Nanobody mutations against thymidylate synthase from Bacilli

A tyrosine on a strand of the target, thymidylate synthase from Bacilli, offered an aromatic surface in a site rich in acidic side chains and valines. All structures and binding outcomes described here were computed, not measured.

Target sequence: MNVVFVLTETAEEVLQMVSNDVAGLLAAVKGESVSFPFGNYQYDSHTLDHYLLENGTYQQELVIYLKPEQKNNETILPLPKMQD

Starting nanobody: EVQLVESGGGVVQPGGSLRLSCAASGFTISNSIMYWYRQAAGIERELIAAILAGGNTKYVDSVKGRFTISRDNSENTMYLQMNSLRAEDTGLYYCARSRRNYIRLYSNEDGMDSWGQGTLVTVSS

Computed backbone of the complex, before any changes:
Amino acid sequence: MNVVFVLTETAEEVLQMVSNDVAGLLAAVKGESVSFPFGNYQYDSHTLDHYLLENGTYQQELVIYLKPEQKNNETILPLPKMQD
Amino acid sequence: EVQLVESGGGVVQPGGSLRLSCAASGFTISNSIMYWYRQAAGIERELIAAILAGGNTKYVDSVKGRFTISRDNSENTMYLQMNSLRAEDTGLYYCARSRRNYIRLYSNEDGMDSWGQGTLVTVSS
């Protein structure tokens, strides 16, 4: 299943991956923290999104929303950021 | 059927301005995240601006302060006001609609996005 990590505040994608163990992944992200090289985050929420394509098939994604860890220092992302 | 039609491209001198339009049909633009992308010759398509369903706007650093994305929900049309244009802004400008509820890092051809044909902007002296 396609899994996408998204920052709740900015609505921006952080990471895409494929998981063959969605239940295990969800249990892990709901733990103490979700760690990346560019910072630490906490699970906020998730949605199971279904998109009906024009060819009549569904595409499914698990979207995991993350918030910054309360003790985070400034985080530098390796990719361009969208800003207001 | 979803359709997006860009217009307003042209040739302009450095420092000039252009306003691009994206007329949408087959969906209501206020219900989707809408994007402007650009593609210069020999490089991949890059995201430059987004407007969220709720109306919040986002820009990449290279255009922030120079470009303004907006929409007219009654005309189902999105706009890109481009000021202080530079040679590096030259390229084919696309509007896009995403079926996703989040802003993507990269464009791809996975059937999740609808695209226009593009409008050419040339910044040349």

Residues are numbered sequentially along each chain, not by an antibody scheme. In the starting nanobody, the first working design, Arg99 and Arg100 of CDR3 lay against that tyrosine, target Tyr51. Binder Tyr102 rested on target Val4, Val6, Glu13 and Val63, and the backbone of binder Ile103 paired with that of target Ala11 and Glu13.

1. R99F/R100N replaced both arginines on target Tyr51. Arg99 had also hydrogen-bonded to the target's Leu52 backbone, and Arg100 had formed a salt bridge with its Glu61. The variant was predicted to bind far more weakly. It could not be placed reliably, perhaps because both polar links and two positive charges facing an acidic site were removed.

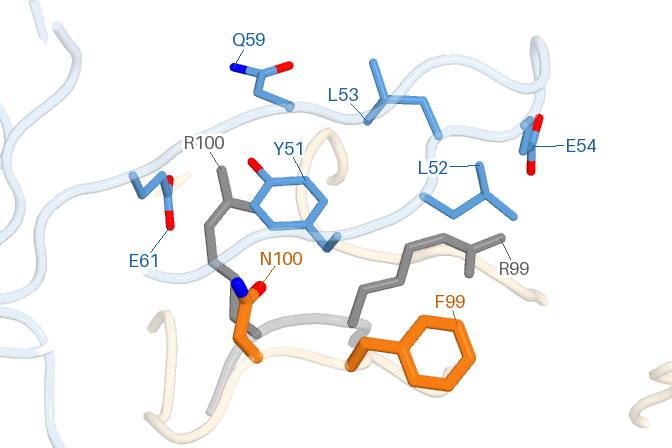
R99F/R100N, with old side chains in gray, new ones in orange, and target residues including Tyr51, Leu52 and Glu61 in blue. Here and below, any dashes link polar atoms that lie close in one sampled model; a bond that most other predictions lack is treated as absent in the text.

2. T57N/Y59W/G111Y changed binder Tyr59, which had grazed target Met82, and two residues without steady contacts. The prediction was essentially unchanged, and the variant was not kept. Binder Tyr111 met target Tyr51 and Leu53, Lys58 bridged to target Glu12, and Arg104 hydrogen-bonded to target Gln16. Lost packing by binder Ile103 and Leu105 may have offset these gains.

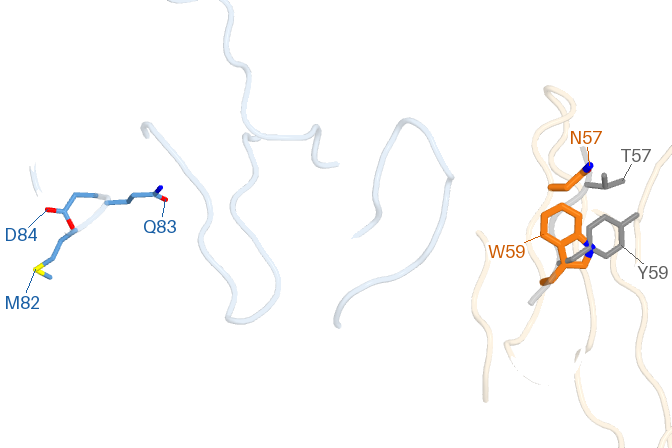
T57N/Y59W with target Met82, Gln83 and Asp84.

3. T57D/R99G/N101R/Y106T took binder Arg99 off target Tyr51 and Leu52 and replaced Asn101, a hydrogen-bond partner of target Asp49. The other two positions had no lasting contacts. This variant came out behind in the prediction. Its placement was uncertain, suggesting that an arginine at 101 did not make up for the contacts removed.

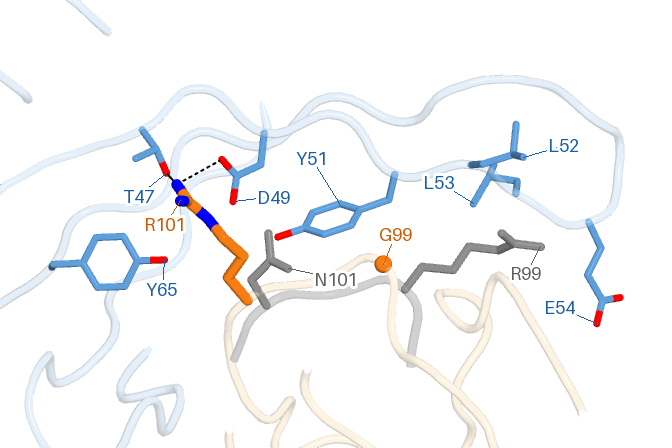
R99G/N101R with target Asp49, Tyr51 and Leu52.

4. S98N/I103P altered the binder's noncontacting Ser98 and its Ile103, which had leaned on target Glu12 alongside its backbone pairing. The variant underperformed badly in silico, with no dependable binding mode. Proline lacks an amide hydrogen and could have broken that pairing.

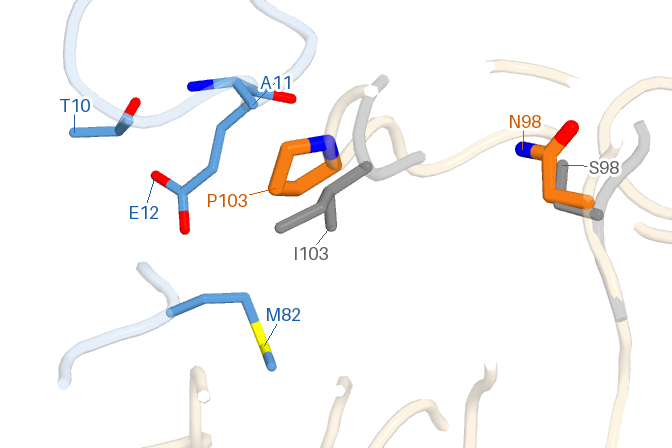
S98N/I103P laid onto the earlier pose, with target Ala11 and Glu12.

5. In K58M/Y59G/N101V, binder Lys58 and Tyr59 had brushed the target's Met82, Lys58 also its Thr10, while Asn101 had bonded to its Asp49. By the model, binding became much less likely. No clear complex emerged. Valine's side chain cannot hydrogen-bond to aspartate, which may have contributed.

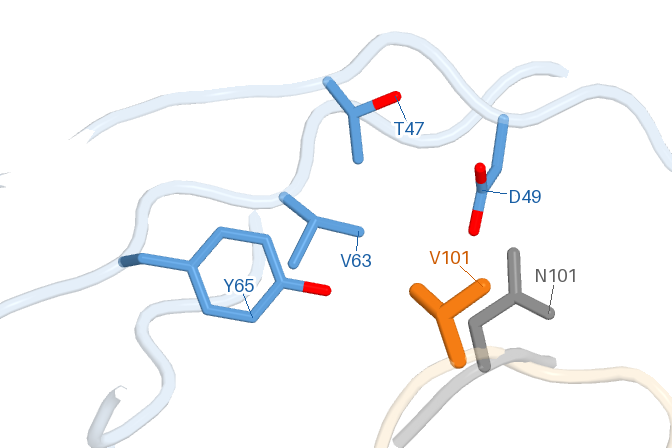
N101V with target Asp49, Val63 and Tyr65.

6. N101M/Y102E replaced the partner of target Asp49 together with binder Tyr102, which had covered the target's valines and hydrogen-bonded to its Glu61. Predicted binding was far weaker, and the nanobody's position was unresolved. A carboxylate probably suited neither the nonpolar valines nor the neighboring glutamates.

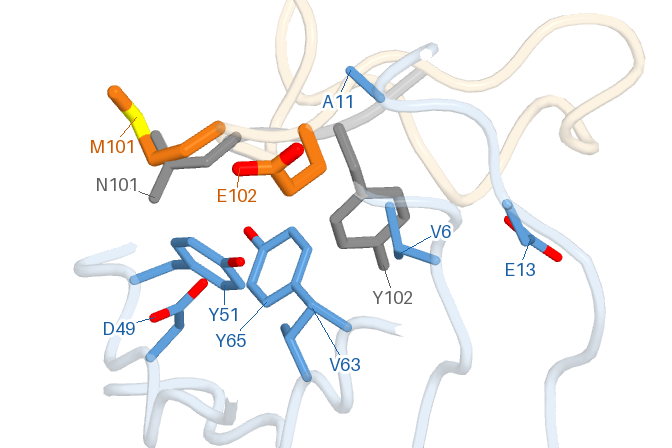
N101M/Y102E laid onto the earlier pose, with target Val6, Glu13, Asp49 and Val63.

7. S32Y/G54N/Y106E/S107V changed four binder residues with no steady hold on the target. It outperformed the start in silico and became the working design. Of the new residues, only Asn54 reached the target, lightly at Glu9, while binder Lys58 gained a salt bridge to target Glu12. That bridge had also appeared in variant 2 without net benefit, so the contacts did not fully explain the gain.

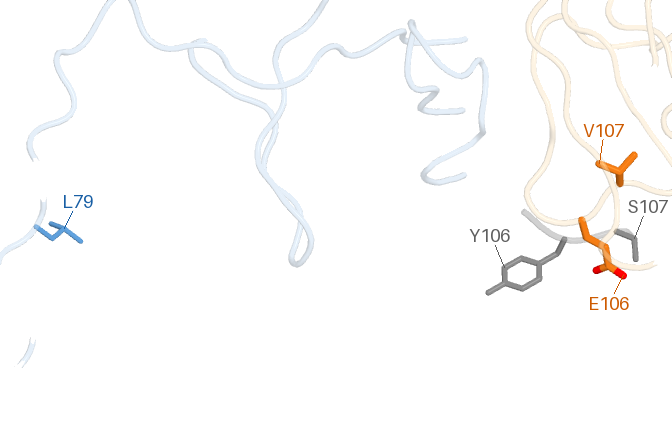
Y106E/S107V with target Leu79.

8. I29L/L52T/N56V involved the binder's noncontacting Ile29, Leu52 on target Ala11, and Asn56 at the edge of target Glu9. Predicted to bind more tightly, it was carried forward. Thr52 still met target Ala11, and Val56 skimmed target Glu9 and Thr10. Such similar contacts left the cause unclear.

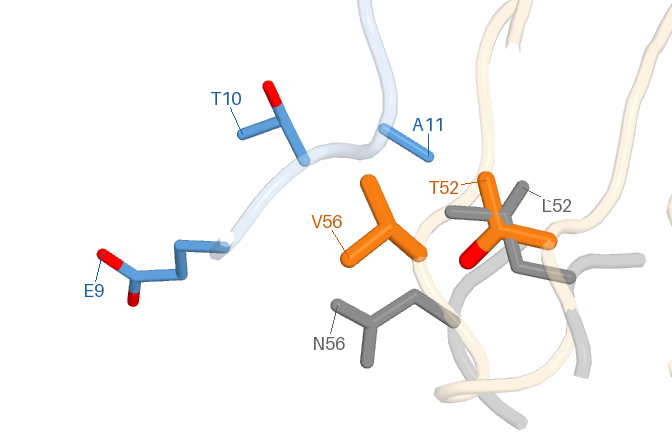
L52T/N56V with target Glu9, Thr10 and Ala11.

9. K58Y/R99L exchanged the lysine bridging to target Glu12 and the arginine on target Tyr51 and Leu52. The variant fell behind the working design in the prediction. The nanobody shifted: Tyr58 lay against target Glu12, Leu99 only grazed target Tyr51 through Leu53, and Leu105 lost its backbone bond to target Glu13. New packing of binder Val56 and Ile103 on target Thr10 and Ala11, respectively, apparently did not repay the lost polar contacts.

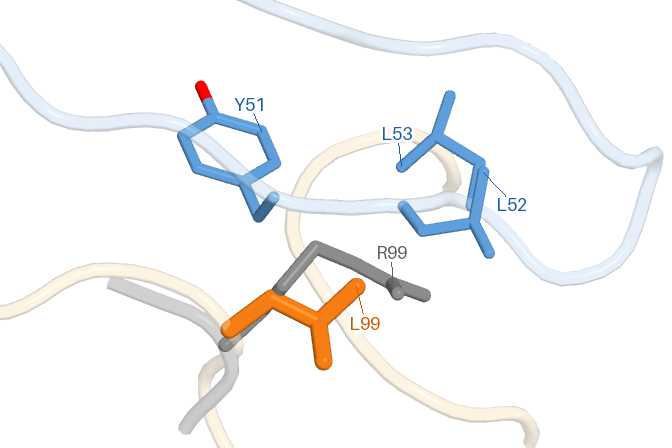
R99L with target Tyr51, Leu52 and Leu53.

10. Before N54R/Y102G/E106K, binder Asn54 had brushed target Thr8 and Glu9, Tyr102 had covered the valine patch, and Glu106 had rested on target Gln83. The model rated the variant much less likely to bind and gave it no reliable position. Losing the aromatic ring was a plausible cause, since glycine offers no side chain in its place.

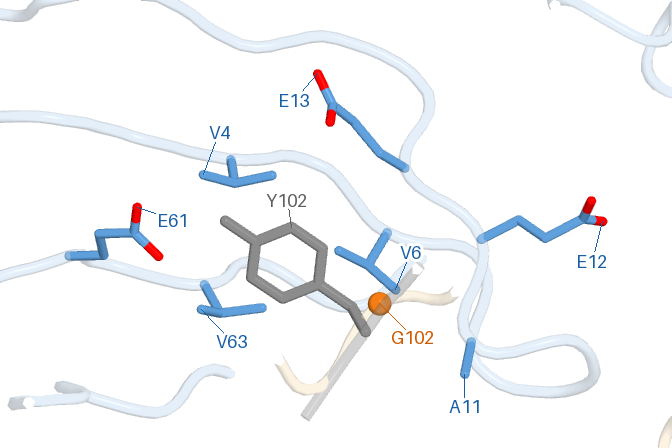
Y102G laid onto the earlier pose, with target Val4, Val6, Glu61 and Val63.

11. K58H/I103R replaced the salt-bridge partner of target Glu12 and the residue paired with target Ala11 and Glu13. It came out far behind in the prediction, without a settled placement. Histidine is mostly uncharged and may have forfeited the bridge, while the long arginine may have disturbed the pairing.

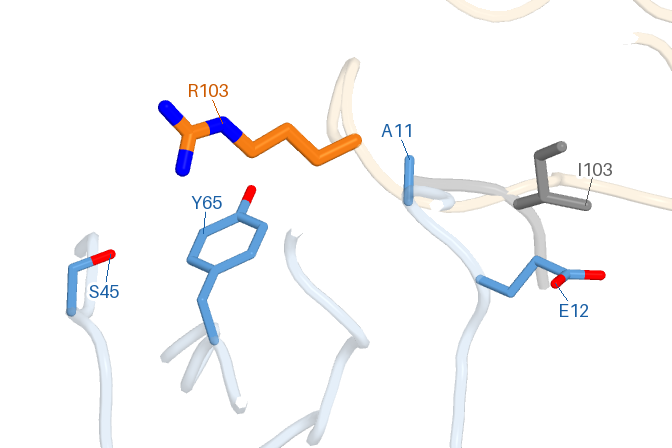
I103R laid onto the earlier pose, with target Ala11, Glu12 and Tyr65.

12. T52Y/N101R/R104G changed binder Thr52, which had sat on target Ala11, and two lightly engaged residues: Asn101 near target Ala11, Asp49 and Tyr65, and Arg104 near target Glu13 and Gln16. Much weaker binding was predicted. No trustworthy arrangement resulted, possibly because tyrosine crowded the interface or glycine loosened CDR3.

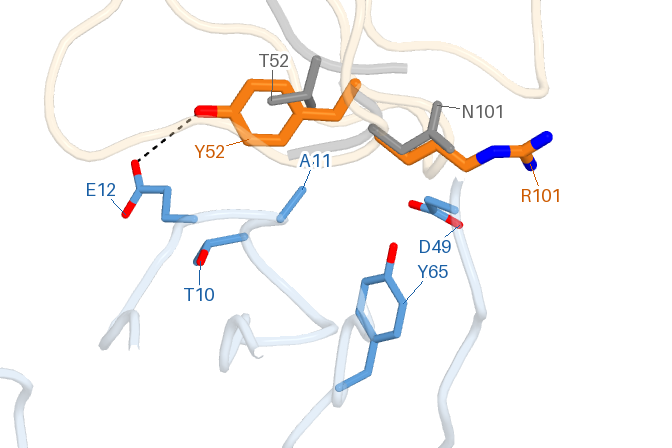
T52Y/N101R with target Ala11, Asp49 and Tyr65.

13. T52Q/I103N put amide side chains at two binder positions that had met target Ala11, by packing and backbone pairing respectively. The variant underperformed heavily in silico, and its contacts could not be assigned. Both original residues were beta-branched, a shape that may have supported an extended backbone.

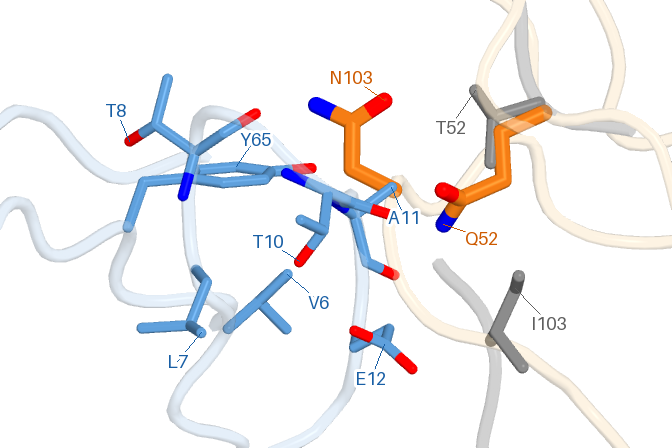
T52Q/I103N laid onto the earlier pose, with target Thr10, Ala11 and Glu12.

14. A53R/D110E lengthened two binder side chains that had made no steady contact. It came out ahead in the prediction and became the working design. Arg53 lightly touched target Tyr65, Glu110 just reached target Leu53, and binder Asn101 regained its hydrogen bond to target Asp49. That bond, or added positive charge near an acidic surface, may have helped.

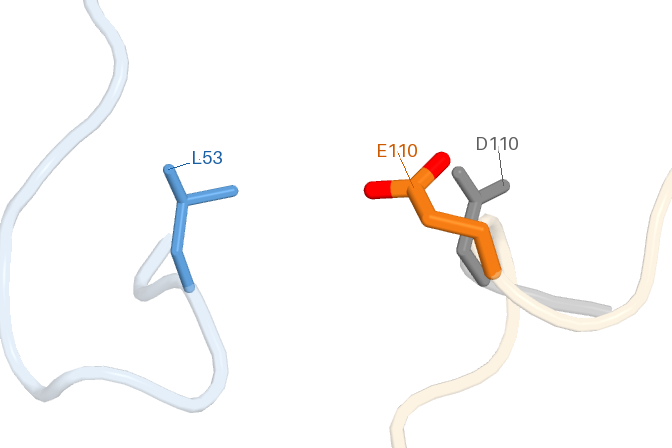
D110E with target Leu53.

15. Y102L/I103L/L105K replaced binder Tyr102, by then hydrogen-bonded to target Gln16 as well as Glu61, plus Ile103 and Leu105, both with backbone bonds to target Glu13. Binding was far less likely, by the model, and no firm geometry was found. Leucine at 102 remained hydrophobic but lacked the ring and hydroxyl, a possible reason.

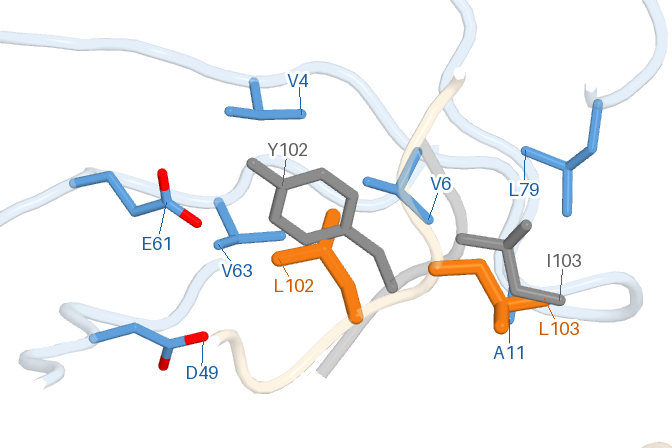
Y102L/I103L with target Val4, Val6, Ala11 and Glu61.

16. N54K/V56E/I103H altered binder Asn54, hydrogen-bonded to the backbone of target Glu9, Val56, which grazed the same residue, and the paired Ile103. The variant was predicted to bind much more weakly, with an uncertain orientation. Target Glu9 may have repelled the new glutamate, or histidine may have upset the pairing.

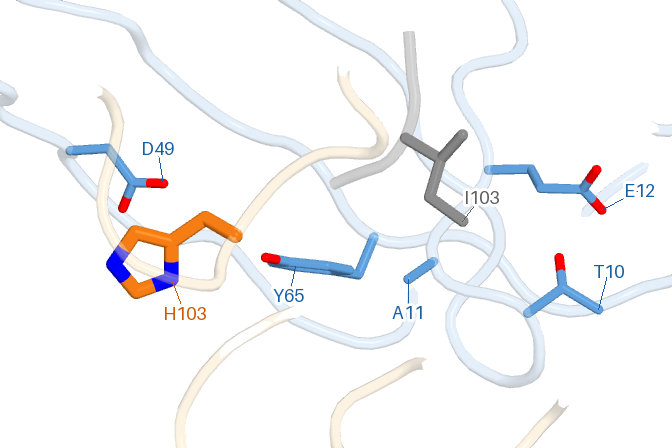
I103H laid onto the earlier pose, with target Ala11, Glu12 and Tyr65.

17. Y102L/I103D/L105H/V107K changed the binder segment spanning the target's valines, Ala11 and Glu13, along with the binder's noncontacting Val107. It trailed far behind in the prediction and could not be positioned with confidence. Beyond the loss of tyrosine, an aspartate near target Glu12 and Glu13 was probably unfavorable.

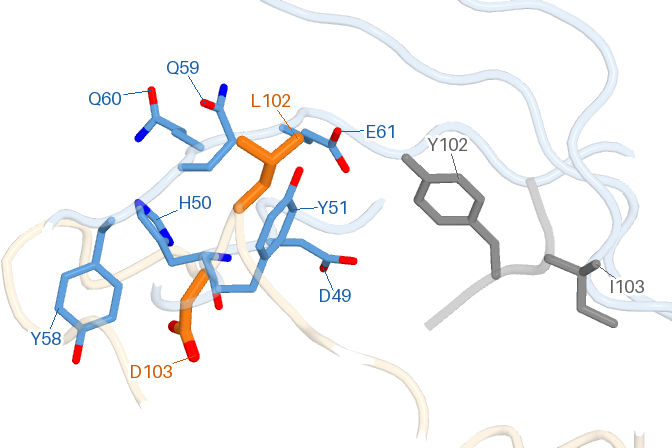
Y102L/I103D with target Asp49, Tyr51 and Glu61.

18. Y102R/I103L/L105R replaced the binder's ring on the valine patch and both residues bonded to target Glu13. The variant underperformed by a wide margin in silico. No convincing complex formed, suggesting that positive charge could not substitute for close fit, even at an acidic site.

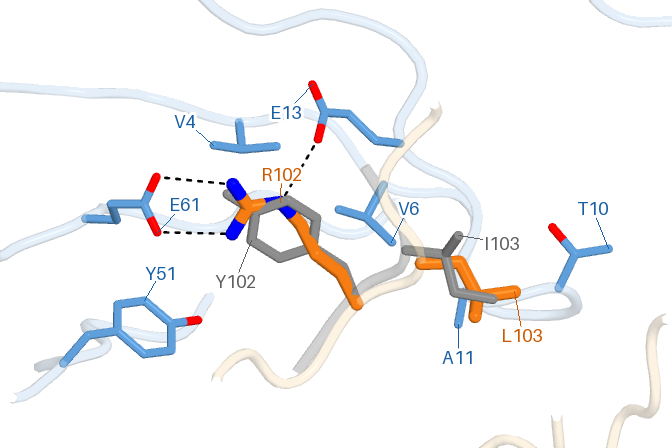
Y102R/I103L with target Val4, Val6, Glu13 and Glu61.

The best design was variant 14, which carried I29L/S32Y/L52T/A53R/G54N/N56V/Y106E/S107V/D110E. It was predicted to bind far more tightly than the start, with a confidently modelled interface.

Final nanobody: EVQLVESGGGVVQPGGSLRLSCAASGFTLSNYIMYWYRQAAGIERELIAAITRNGVTKYVDSVKGRFTISRDNSENTMYLQMNSLRAEDTGLYYCARSRRNYIRLEVNEEGMDSWGQGTLVTVSS

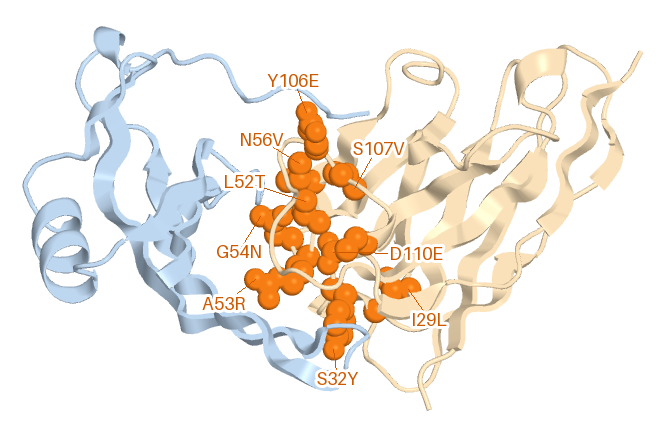
The final complex, with the target pale blue, the binder pale orange and side chains that differ from the start as orange spheres.

Against this target, the predictions favor an intact CDR3 core. Binder position 102 is best served by tyrosine, covering target Val4, Val6 and Val63 and hydrogen-bonding to target Gln16 and Glu61. Isoleucine at 103 and leucine at 105 suit the stretch that bonds along target Ala11 and Glu13. Arginines at 99 and 100 suit target Tyr51, and asparagine at 101 suits target Asp49. In CDR2, the favored residues are a compact threonine at 52 against target Ala11, asparagine at 54 for the target's Glu9 backbone, and lysine at 58 for its Glu12.

The predictions disfavor replacing binder residues 99 through 103, whether with charged side chains or with close relatives, and all gains came from positions outside that core. Because every variant combined mutations, these preferences for individual positions remain inferences.